The target is the Fe-S cluster assembly iron-binding protein IscA from Nocardioides.

Target sequence: MLALTDNATEIVNKLTEEVPGISALRIATEPDGESLSVSPAEAAAPDDVVLEQDGATIYVDQPASEFLSDKILDGGVDEEGNIQFALGQQA

Starting antibody Fv, with VH and VL each numbered sequentially: VH: EVQLVESGGGLVQPGGSLRLSCAASGFDFDLFVISWVRQAPGKGLEWVASIAPIGSSTDYADSVKGRFTISADTSKNTAYLQMNSLRAEDTAVYYCARFNKLFGMFYLWGQGTLVTVSS VL: DIQMTQSPSSLSASVGDRVTITCRASQDYGTPVAWYQQKPGKAPKLLIYSNTVLFSGVPSRFSGSGSGTDFTLTISSLQPEDFATYYCQQYYGNTVTFGQGTKVEIK

Structure prediction before any mutation:
Amino acid sequence: MLALTDNATEIVNKLTEEVPGISALRIATEPDGESLSVSPAEAAAPDDVVLEQDGATIYVDQPASEFLSDKILDGGVDEEGNIQFALGQQA
Amino acid sequence: EVQLVESGGGLVQPGGSLRLSCAASGFDFDLFVISWVRQAPGKGLEWVASIAPIGSSTDYADSVKGRFTISADTSKNTAYLQMNSLRAEDTAVYYCARFNKLFGMFYLWGQGTLVTVSS
Amino acid sequence: DIQMTQSPSSLSASVGDRVTITCRASQDYGTPVAWYQQKPGKAPKLLIYSNTVLFSGVPSRFSGSGSGTDFTLTISSLQPEDFATYYCQQYYGNTVTFGQGTKVEIK
């Protein structure tokens, strides 16, 4: 199952706390089937996998959940204020 | 509770200077972007400048580059807009607003402060 | 440079009307559009972001659509509190651009 770093949980929690109406981030496959997208969410879609870790909530569509099953999500805010996420391998 | 409050607007002559303040409360000031957006009387919205406090990274509209400086004091949760070499076309209500770069939108706005540049 | 052109510049409508406002980007920047409502003497208020997502507390009669260069804000049944000026906005390359605005007036 996808895991989050402490940095990723922090940025998801801060984003959902500060921006009204966003309770989670959603990770989904793009129409090309090869890439992933991150979007705001208030609720899971019917077939989403729900990941909760240290107060952070992530919804993941089924194809993405299979791809991400051995991954760890890292994240943060860079020096220009961009919110960035990156994938790594779980140990 | 969660708010942005602008101050420092007023009447100034062309060529003069003015500094605006944007006091933030109720949120983590450093995390996201603070911007200034202005609106001339009877006109539309115009983005002026942005600062990302975490890295002190700044961006400016071409119309104000070299004349305006945005800055932040994270210990005071306050952003500033230093306006120099003011011109009549700088007359506007200046809004401070909180910008989220992930979704590309302003989700929190101050009430605005009026700057009038008149001879 | 992003340029955003709204149409119409103004319109008159009655309560209950369906209102459509369009916003056209000068090219496909690949970034989403946000929509704002502004009433006289007040700060703008976010309505829609990521092209289609309703901001917290915005009535469901508001909707957004579009992609590429053409984006639309729709009010399905206009209410008295909806008479205002509406702006689209796009963000690209660390710069923010607003459309010129569309004023919705009571008929």

Every structure here is computed, and so is every verdict on whether binding rises, falls or holds; nothing is measured.

## Step 1: VH 31 and 107

We change the binder by VH L31E and Y107E. What follows for predicted binding is severe impairment, with no reliable placement on the target. In the baseline, VH Leu31 in CDR-H1 rests against target Lys14 and Val77, while VH Tyr107 in CDR-H3 touches target Val19 and hydrogen-bonds to Glu18. Glutamates probably suit those greasy contacts poorly, and one could repel Glu18. We keep neither.

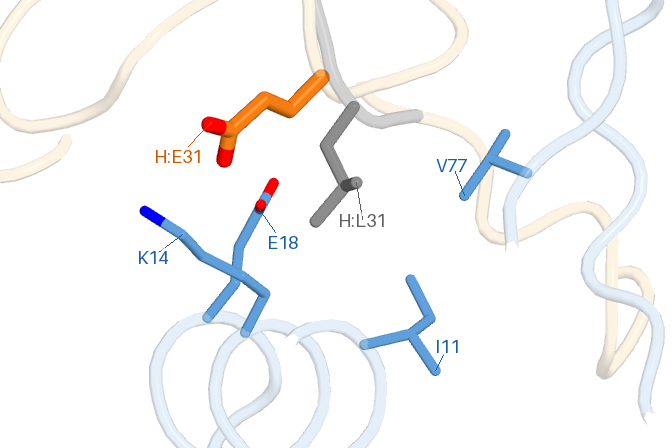
VH L31E, laid onto the earlier design's pose near target Lys14 and Val77, with the old side chain gray, the new one orange and target residues blue. In every panel, a dashed line is a polar contact in that particular model; the discussion ignores those that don't recur across predictions.

## Step 2: VH 103

The way I see it, VH F103D is a large predicted loss for binding. VH Phe103, in CDR-H3, lies against target Ile22, Ser39 and Pro40; with aspartate, the model cannot settle on a complex. A small, charged group is probably a costly replacement for a ring on this mostly nonpolar patch. The phenylalanine stays.

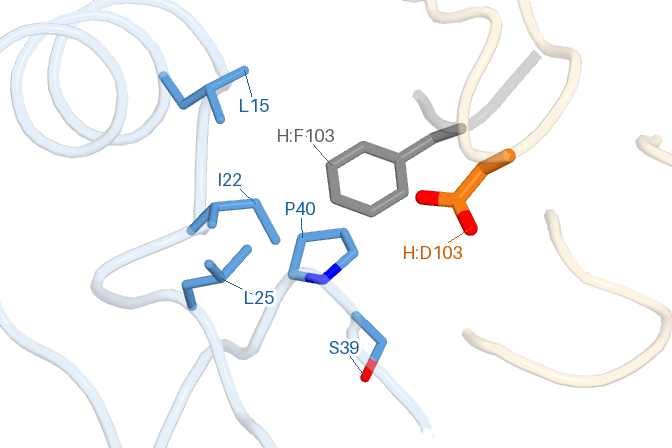
VH F103D with target Ile22, Leu25, Ser39 and Pro40.

## Step 3: VH 100, 103 and 107

Incorporating VH N100V, F103Y and Y107F is expected to reduce affinity sharply. No dependable binding mode emerges. VH Asn100 only grazes target Leu15, Val19 and Ile83 in the baseline. The aromatic swaps add a hydroxyl near target Ile22 and remove the one that bonds to Glu18. Any of the three could be responsible, and all are dropped.

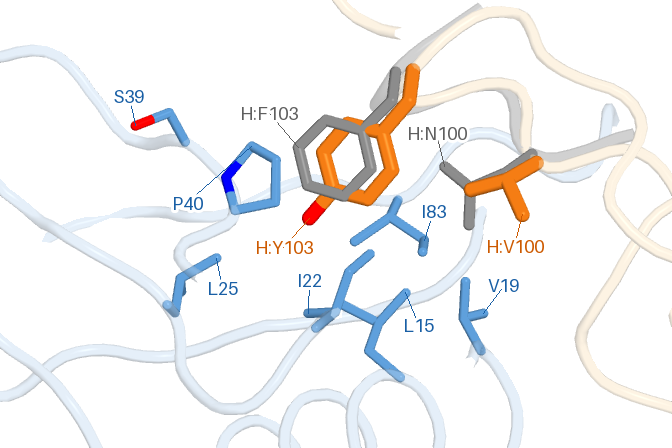
VH F103Y and N100V with target Leu15, Val19, Ile22 and Pro40.

## Step 4: VH 57

Against the target, the VH S57Y variant performs far better than the baseline in prediction. This CDR-H2 position touches target Glu80 both before and after, though a ring offers more surface. Elsewhere, VH Lys101 gains a hydrogen bond to target Asn82 and VH Leu102 reaches Phe85, while VH Phe32 loses its packing on Glu18. The benefit may therefore be partly indirect. This becomes our baseline.

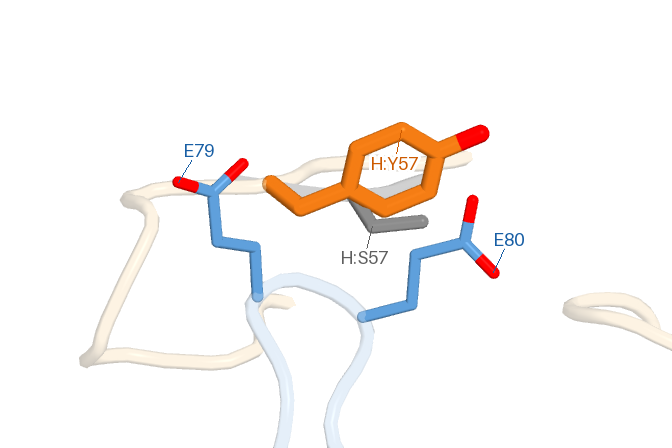
VH S57Y beside target Glu79 and Glu80.

## Step 5: VH 33 and 57, VL 94

Now the binder receives VH V33P, VH Y57S and VL N94G. The predicted result is heavy impairment. VH Ser57 still meets target Glu80, but VH Pro33 and VL Gly94 give up faint contacts in that area, and the bond from VH Lys101 to target Asn82 disappears. Undoing the tyrosine may contribute, although the three effects cannot be separated. The baseline stands.

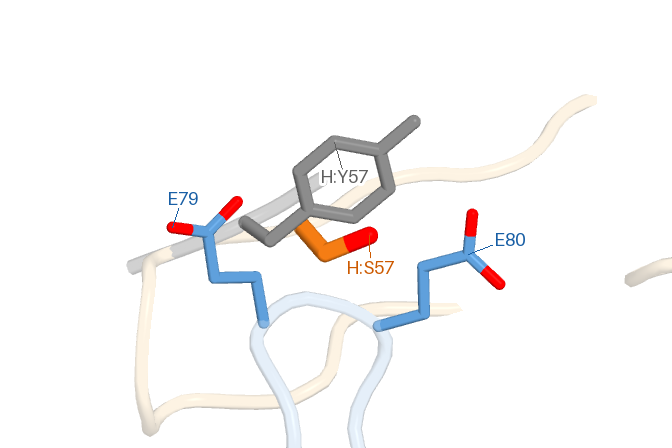
VH Y57S beside target Glu79 and Glu80.

## Step 6: VH 31, 57 and 104

As I read the prediction, VH L31I, Y57S and G104P together are a gain for binding. VH Ile31 keeps target Lys14 and Val77 while letting go of Glu10, and VH Phe32 regains Glu18. A close approach between two positive charges, VH Arg98 and target Lys14, also goes away. VH Pro104 has no lasting target contact, but may stiffen CDR-H3. We carry all three forward, so the tyrosine at VH 57 is dispensable in this combination.

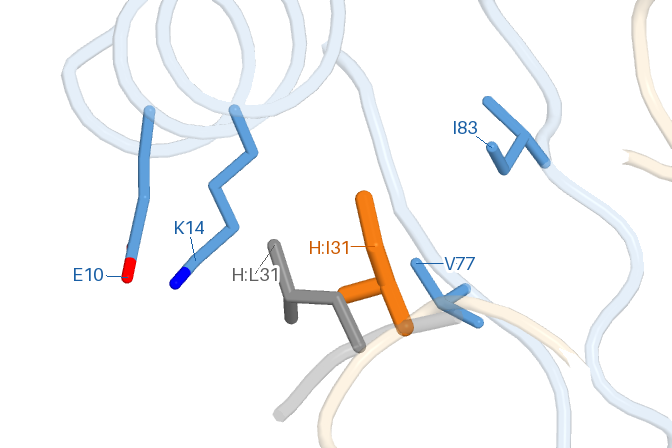
VH L31I with target Glu10, Lys14, Val77 and Ile83.

## Step 7: VH 101 and 102, VL 49

Introducing VH K101L, VH L102M and VL Y49W is predicted to cut affinity steeply, and leaves no trustworthy pose. In the baseline, VH Lys101 hydrogen-bonds to the backbone of target Glu80, VH Leu102 sits against Leu15, Ile83 and Phe85, and framework VL Tyr49 meets Pro40. A leucine side chain cannot donate a hydrogen bond, and the other replacements may fit badly. None is retained.

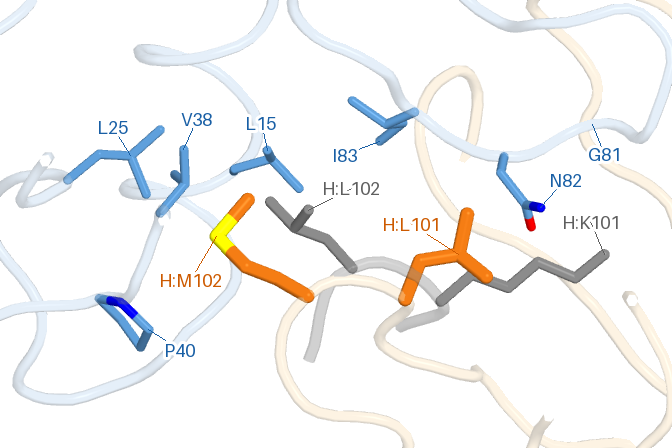
VH L102M and K101L with target Leu15, Gly81, Asn82 and Ile83.

## Step 8: VH 33 and 100

The variant with VH V33P and N100L outperforms the baseline in the model. Where VH Asn100 only brushed target Leu15 and Val19, leucine now packs against Leu15, a plausible match of two nonpolar side chains. VH Pro33, like the valine before it, makes no stable target contact. VH Ile54 gains target Glu79 and VH Phe103 gains Val38, while VH Leu102 loses Phe85. The pair shares the credit and enters the baseline.

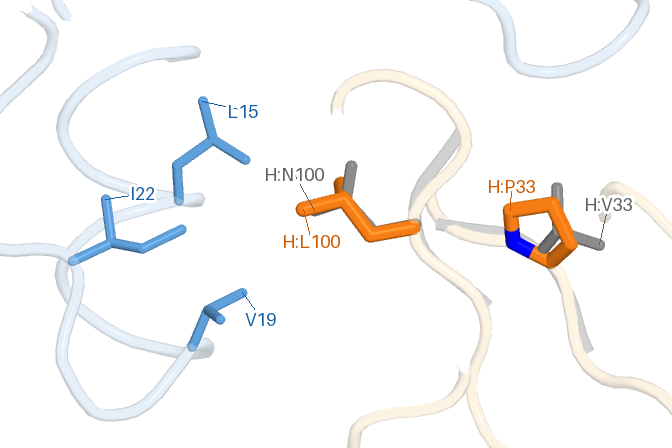
VH N100L and V33P with target Leu15, Val19 and Ile22.

## Step 9: VH 31 and 102, VL 56

We alter the binder with VH I31L, VH L102G and VL S56V. Predicted binding suffers badly. VH Leu31 keeps the same partners, and VL Val56 adds target Gly21 to its contact with Pro20. Glycine at VH 102, however, abandons target Ile83, and neighbouring VH Phe103 loses Ile22. I suspect the missing leucine, though it is not tested alone. We set all three aside.

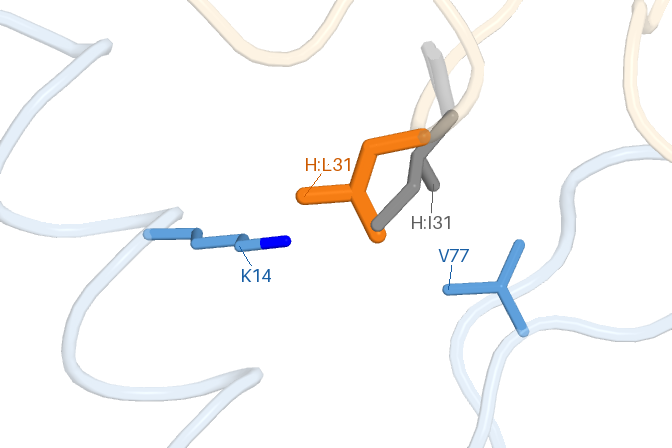
VH I31L with target Lys14 and Val77.

## Step 10: VH 28

To my eye, VH D28Q is a non-event for predicted binding. The CDR-H1 aspartate only skims target Lys14, and glutamine skims Lys14 and Glu18. The salt bridge to Lys14 comes from VH Asp30 in this baseline, which may be why the charge at 28 matters little. We keep the aspartate.

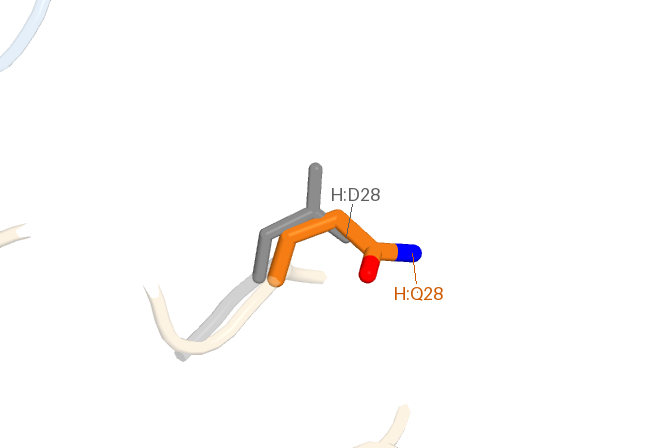
VH D28Q, with no target residue close enough to be drawn.

## Step 11: VL 49

Incorporating VL Y49F is expected to lower affinity greatly. Phenylalanine preserves the contact with target Pro40 and even adds Ile22, so the contacts do not explain the result. The tyrosine hydroxyl has no evident bond to the target, but perhaps it supports the binder's own structure or suits a partly exposed site. Tyrosine stays.

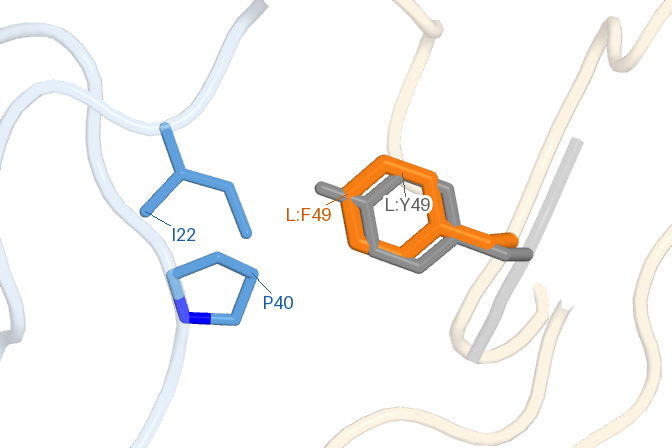
VL Y49F with target Ile22 and Pro40.

## Step 12: VH 31, 32 and 54

Against the target, the VH I31V, F32V and I54L variant is predicted to do worse than the baseline. VH Phe32 spans target Lys14, Leu15, Glu18 and Ile83, whereas valine scarcely reaches Glu18. VH Val31 trades target Val77 for Ile83, and VH Leu54 loses hold of Val77 and Glu79. Reduced coverage of the target is a likely explanation, and we discard the set.

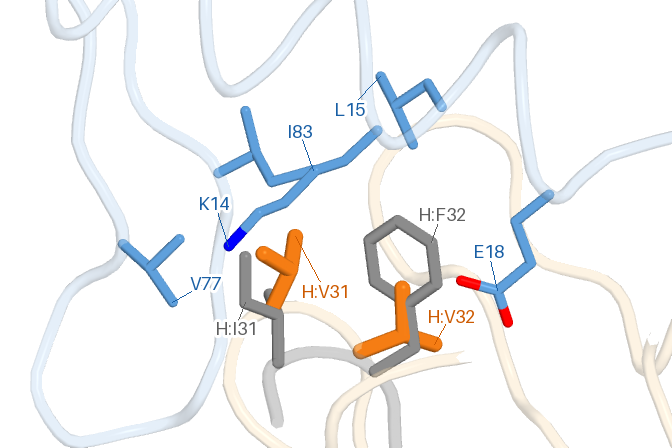
VH I31V and F32V with target Lys14, Leu15, Glu18, Val77 and Ile83.

## Step 13: VH 54, 57 and 107

Here the substitutions are VH I54F, S57K and Y107F. What follows in the prediction is essentially no net effect. VH Phe54 loses target Val77 and Glu79, and VH Lys57 touches Glu80 without a salt bridge. VH Phe107 keeps target Val19 but gives up Glu18, hydrogen bond included. VH Phe32 and Leu100 both pick up Val19, which may compensate. So that hydrogen bond looks expendable here, but the baseline is unchanged.

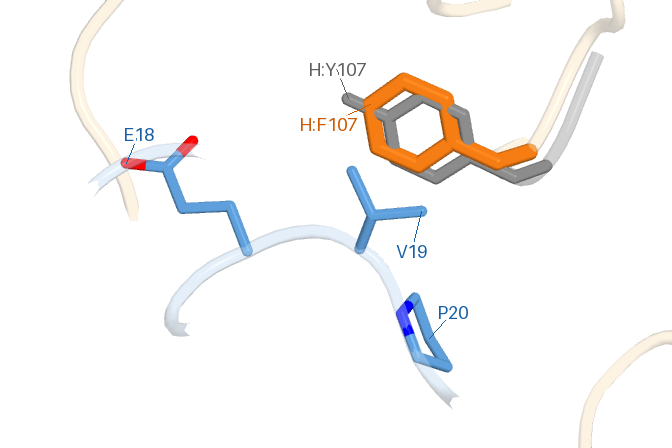
VH Y107F with target Glu18, Val19 and Pro20.

## Step 14: VH 31 and 55

The way I read it, VH I31V with G55P is a predicted loss for binding. VH Val31 retains target Lys14 and Val77. VH Gly55 makes a backbone-to-backbone hydrogen bond with target Glu79; proline, which has no amide hydrogen, instead leans on Val77 and Glu79. VH Ile54 loses both of those partners, and VH Ala52 loses Glu80. The proline may be distorting CDR-H2. Neither substitution is kept.

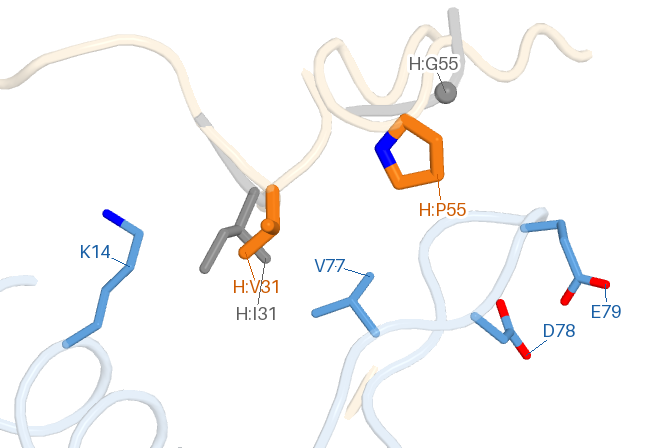
VH I31V and G55P with target Lys14, Val77, Asp78 and Glu79.

## Step 15: VH 100 and 103, VL 56

Bringing in VH L100V, VH F103S and VL S56G should, by the model, weaken affinity drastically. No convincing complex is found. In the baseline, VH Phe103 covers target Ile22, Leu25, Val38, Ser39 and Pro40, VH Leu100 meets Leu15, and VL Ser56 meets Pro20. All three side chains shrink, and the lost ring is my main suspect, given step 2. The baseline remains.

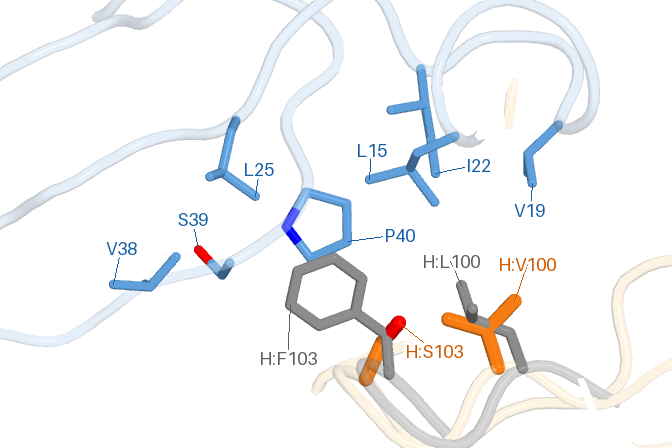
VH F103S and L100V with target Leu15, Ile22, Leu25, Val38 and Pro40.

## Step 16: VH 102

The VH L102W variant fares far worse than the baseline in prediction. Leucine touches target Ile83, while tryptophan also reaches Leu15, Leu25, Val38, Ser39, Pro40 and Phe85. But VH Phe103 loses Leu25, Val38 and Ser39, so the bigger ring appears to crowd out its neighbour. More contacts for one residue need not make a better interface. We stay with leucine.

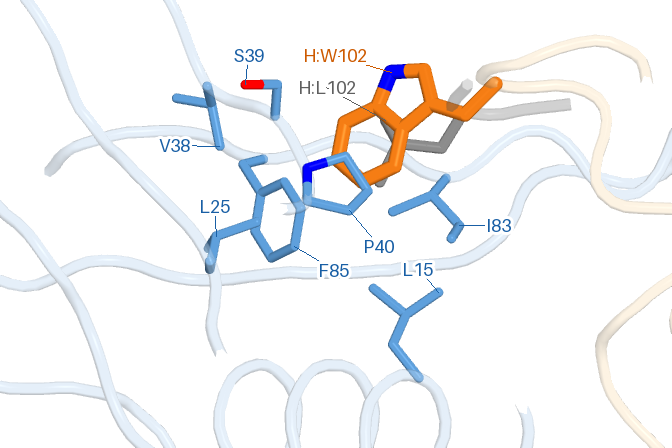
VH L102W with target Leu15, Leu25, Val38, Ser39, Pro40, Ile83 and Phe85.

## Step 17: VH 54 and 100, VL 49

We change the binder by VH I54M, VH L100I and VL Y49F. The computed consequence is a major impairment. VH Met54 lets go of target Val77 and Glu79, VH Ile100 shifts from Leu15 to Val19, and VL Phe49 still meets Pro40. Since VL Y49F alone is very damaging in step 11, we learn little about the other two. All are left behind.

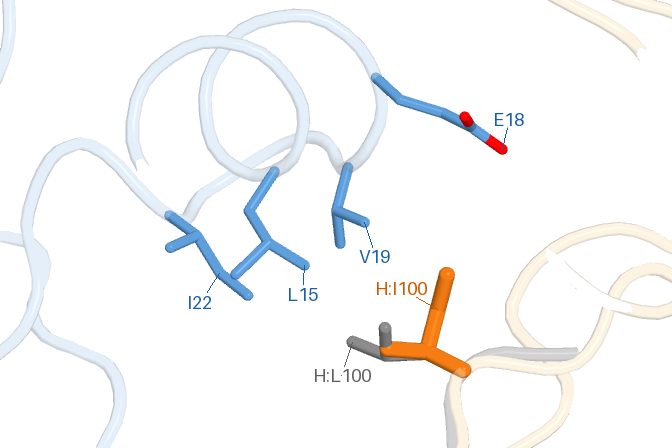
VH L100I with target Leu15, Glu18, Val19 and Ile22.

## Step 18: VH 32, 55 and 98

As I see it, VH F32L, G55Q and R98I amount to a large predicted loss, with no credible pose. Isoleucine cannot reproduce the salt bridge from VH Arg98 to target Glu18, even if it removes a positive charge that again lies near Lys14. Leucine offers the target helix less surface than VH Phe32, and glutamine may disfavor the backbone shape at VH Gly55. Blame cannot be divided, and we keep none.

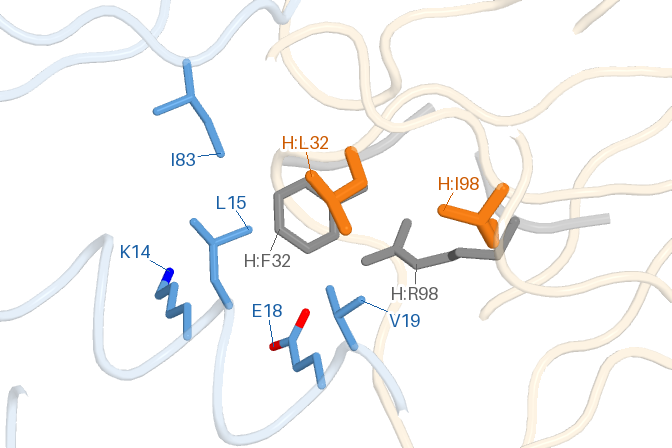
VH F32L and R98I with target Lys14, Leu15, Glu18 and Ile83.

## What the target asks for

The best design is the baseline from step 8, predicted to bind far better than the start. It carries VH L31I, V33P, N100L and G104P, with VH 57 back at serine.

Final sequence: VH: EVQLVESGGGLVQPGGSLRLSCAASGFDFDIFPISWVRQAPGKGLEWVASIAPIGSSTDYADSVKGRFTISADTSKNTAYLQMNSLRAEDTAVYYCARFLKLFPMFYLWGQGTLVTVSS VL: DIQMTQSPSSLSASVGDRVTITCRASQDYGTPVAWYQQKPGKAPKLLIYSNTVLFSGVPSRFSGSGSGTDFTLTISSLQPEDFATYYCQQYYGNTVTFGQGTKVEIK

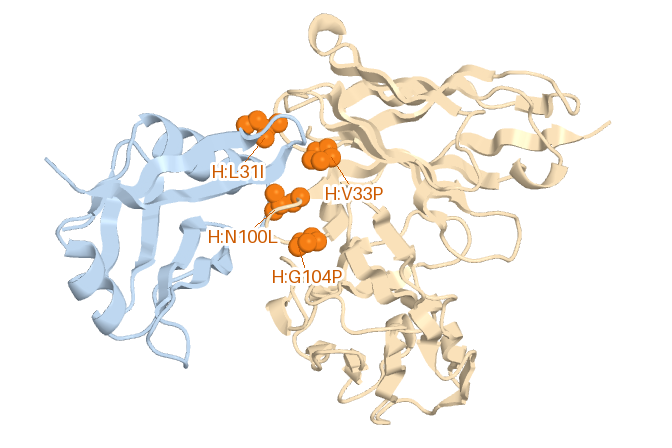
The whole final complex, with the target pale blue, the binder pale orange and side chains that differ from the start as orange spheres.

The predictions favor a well-fitted nonpolar CDR-H3: phenylalanine at VH 103 on target Ile22, Leu25 and Val38 through Pro40, leucine at VH 102 on Ile83, and leucine at VH 100 on Leu15. Along the target helix, they favor VH Ile31 and the ring of VH Phe32, with VH Asp30 and Arg98 pairing with target Lys14 and Glu18. Around target Glu79 and Glu80, the preferred design keeps the hydrogen bonds of VH Gly55 and Lys101. Prolines at VH 33 and 104 may help shape the loops, and VL 49, beside target Pro40, prefers tyrosine.

There seems to be latitude at VH 28 and, in some combinations, at VH 54, 57 and 107. The predictions argue most directly against aspartate at VH 103, tryptophan at VH 102 and phenylalanine at VL 49. From grouped substitutions, they also caution against shrinking the central hydrophobic side chains or adding acidic ones near target Glu18.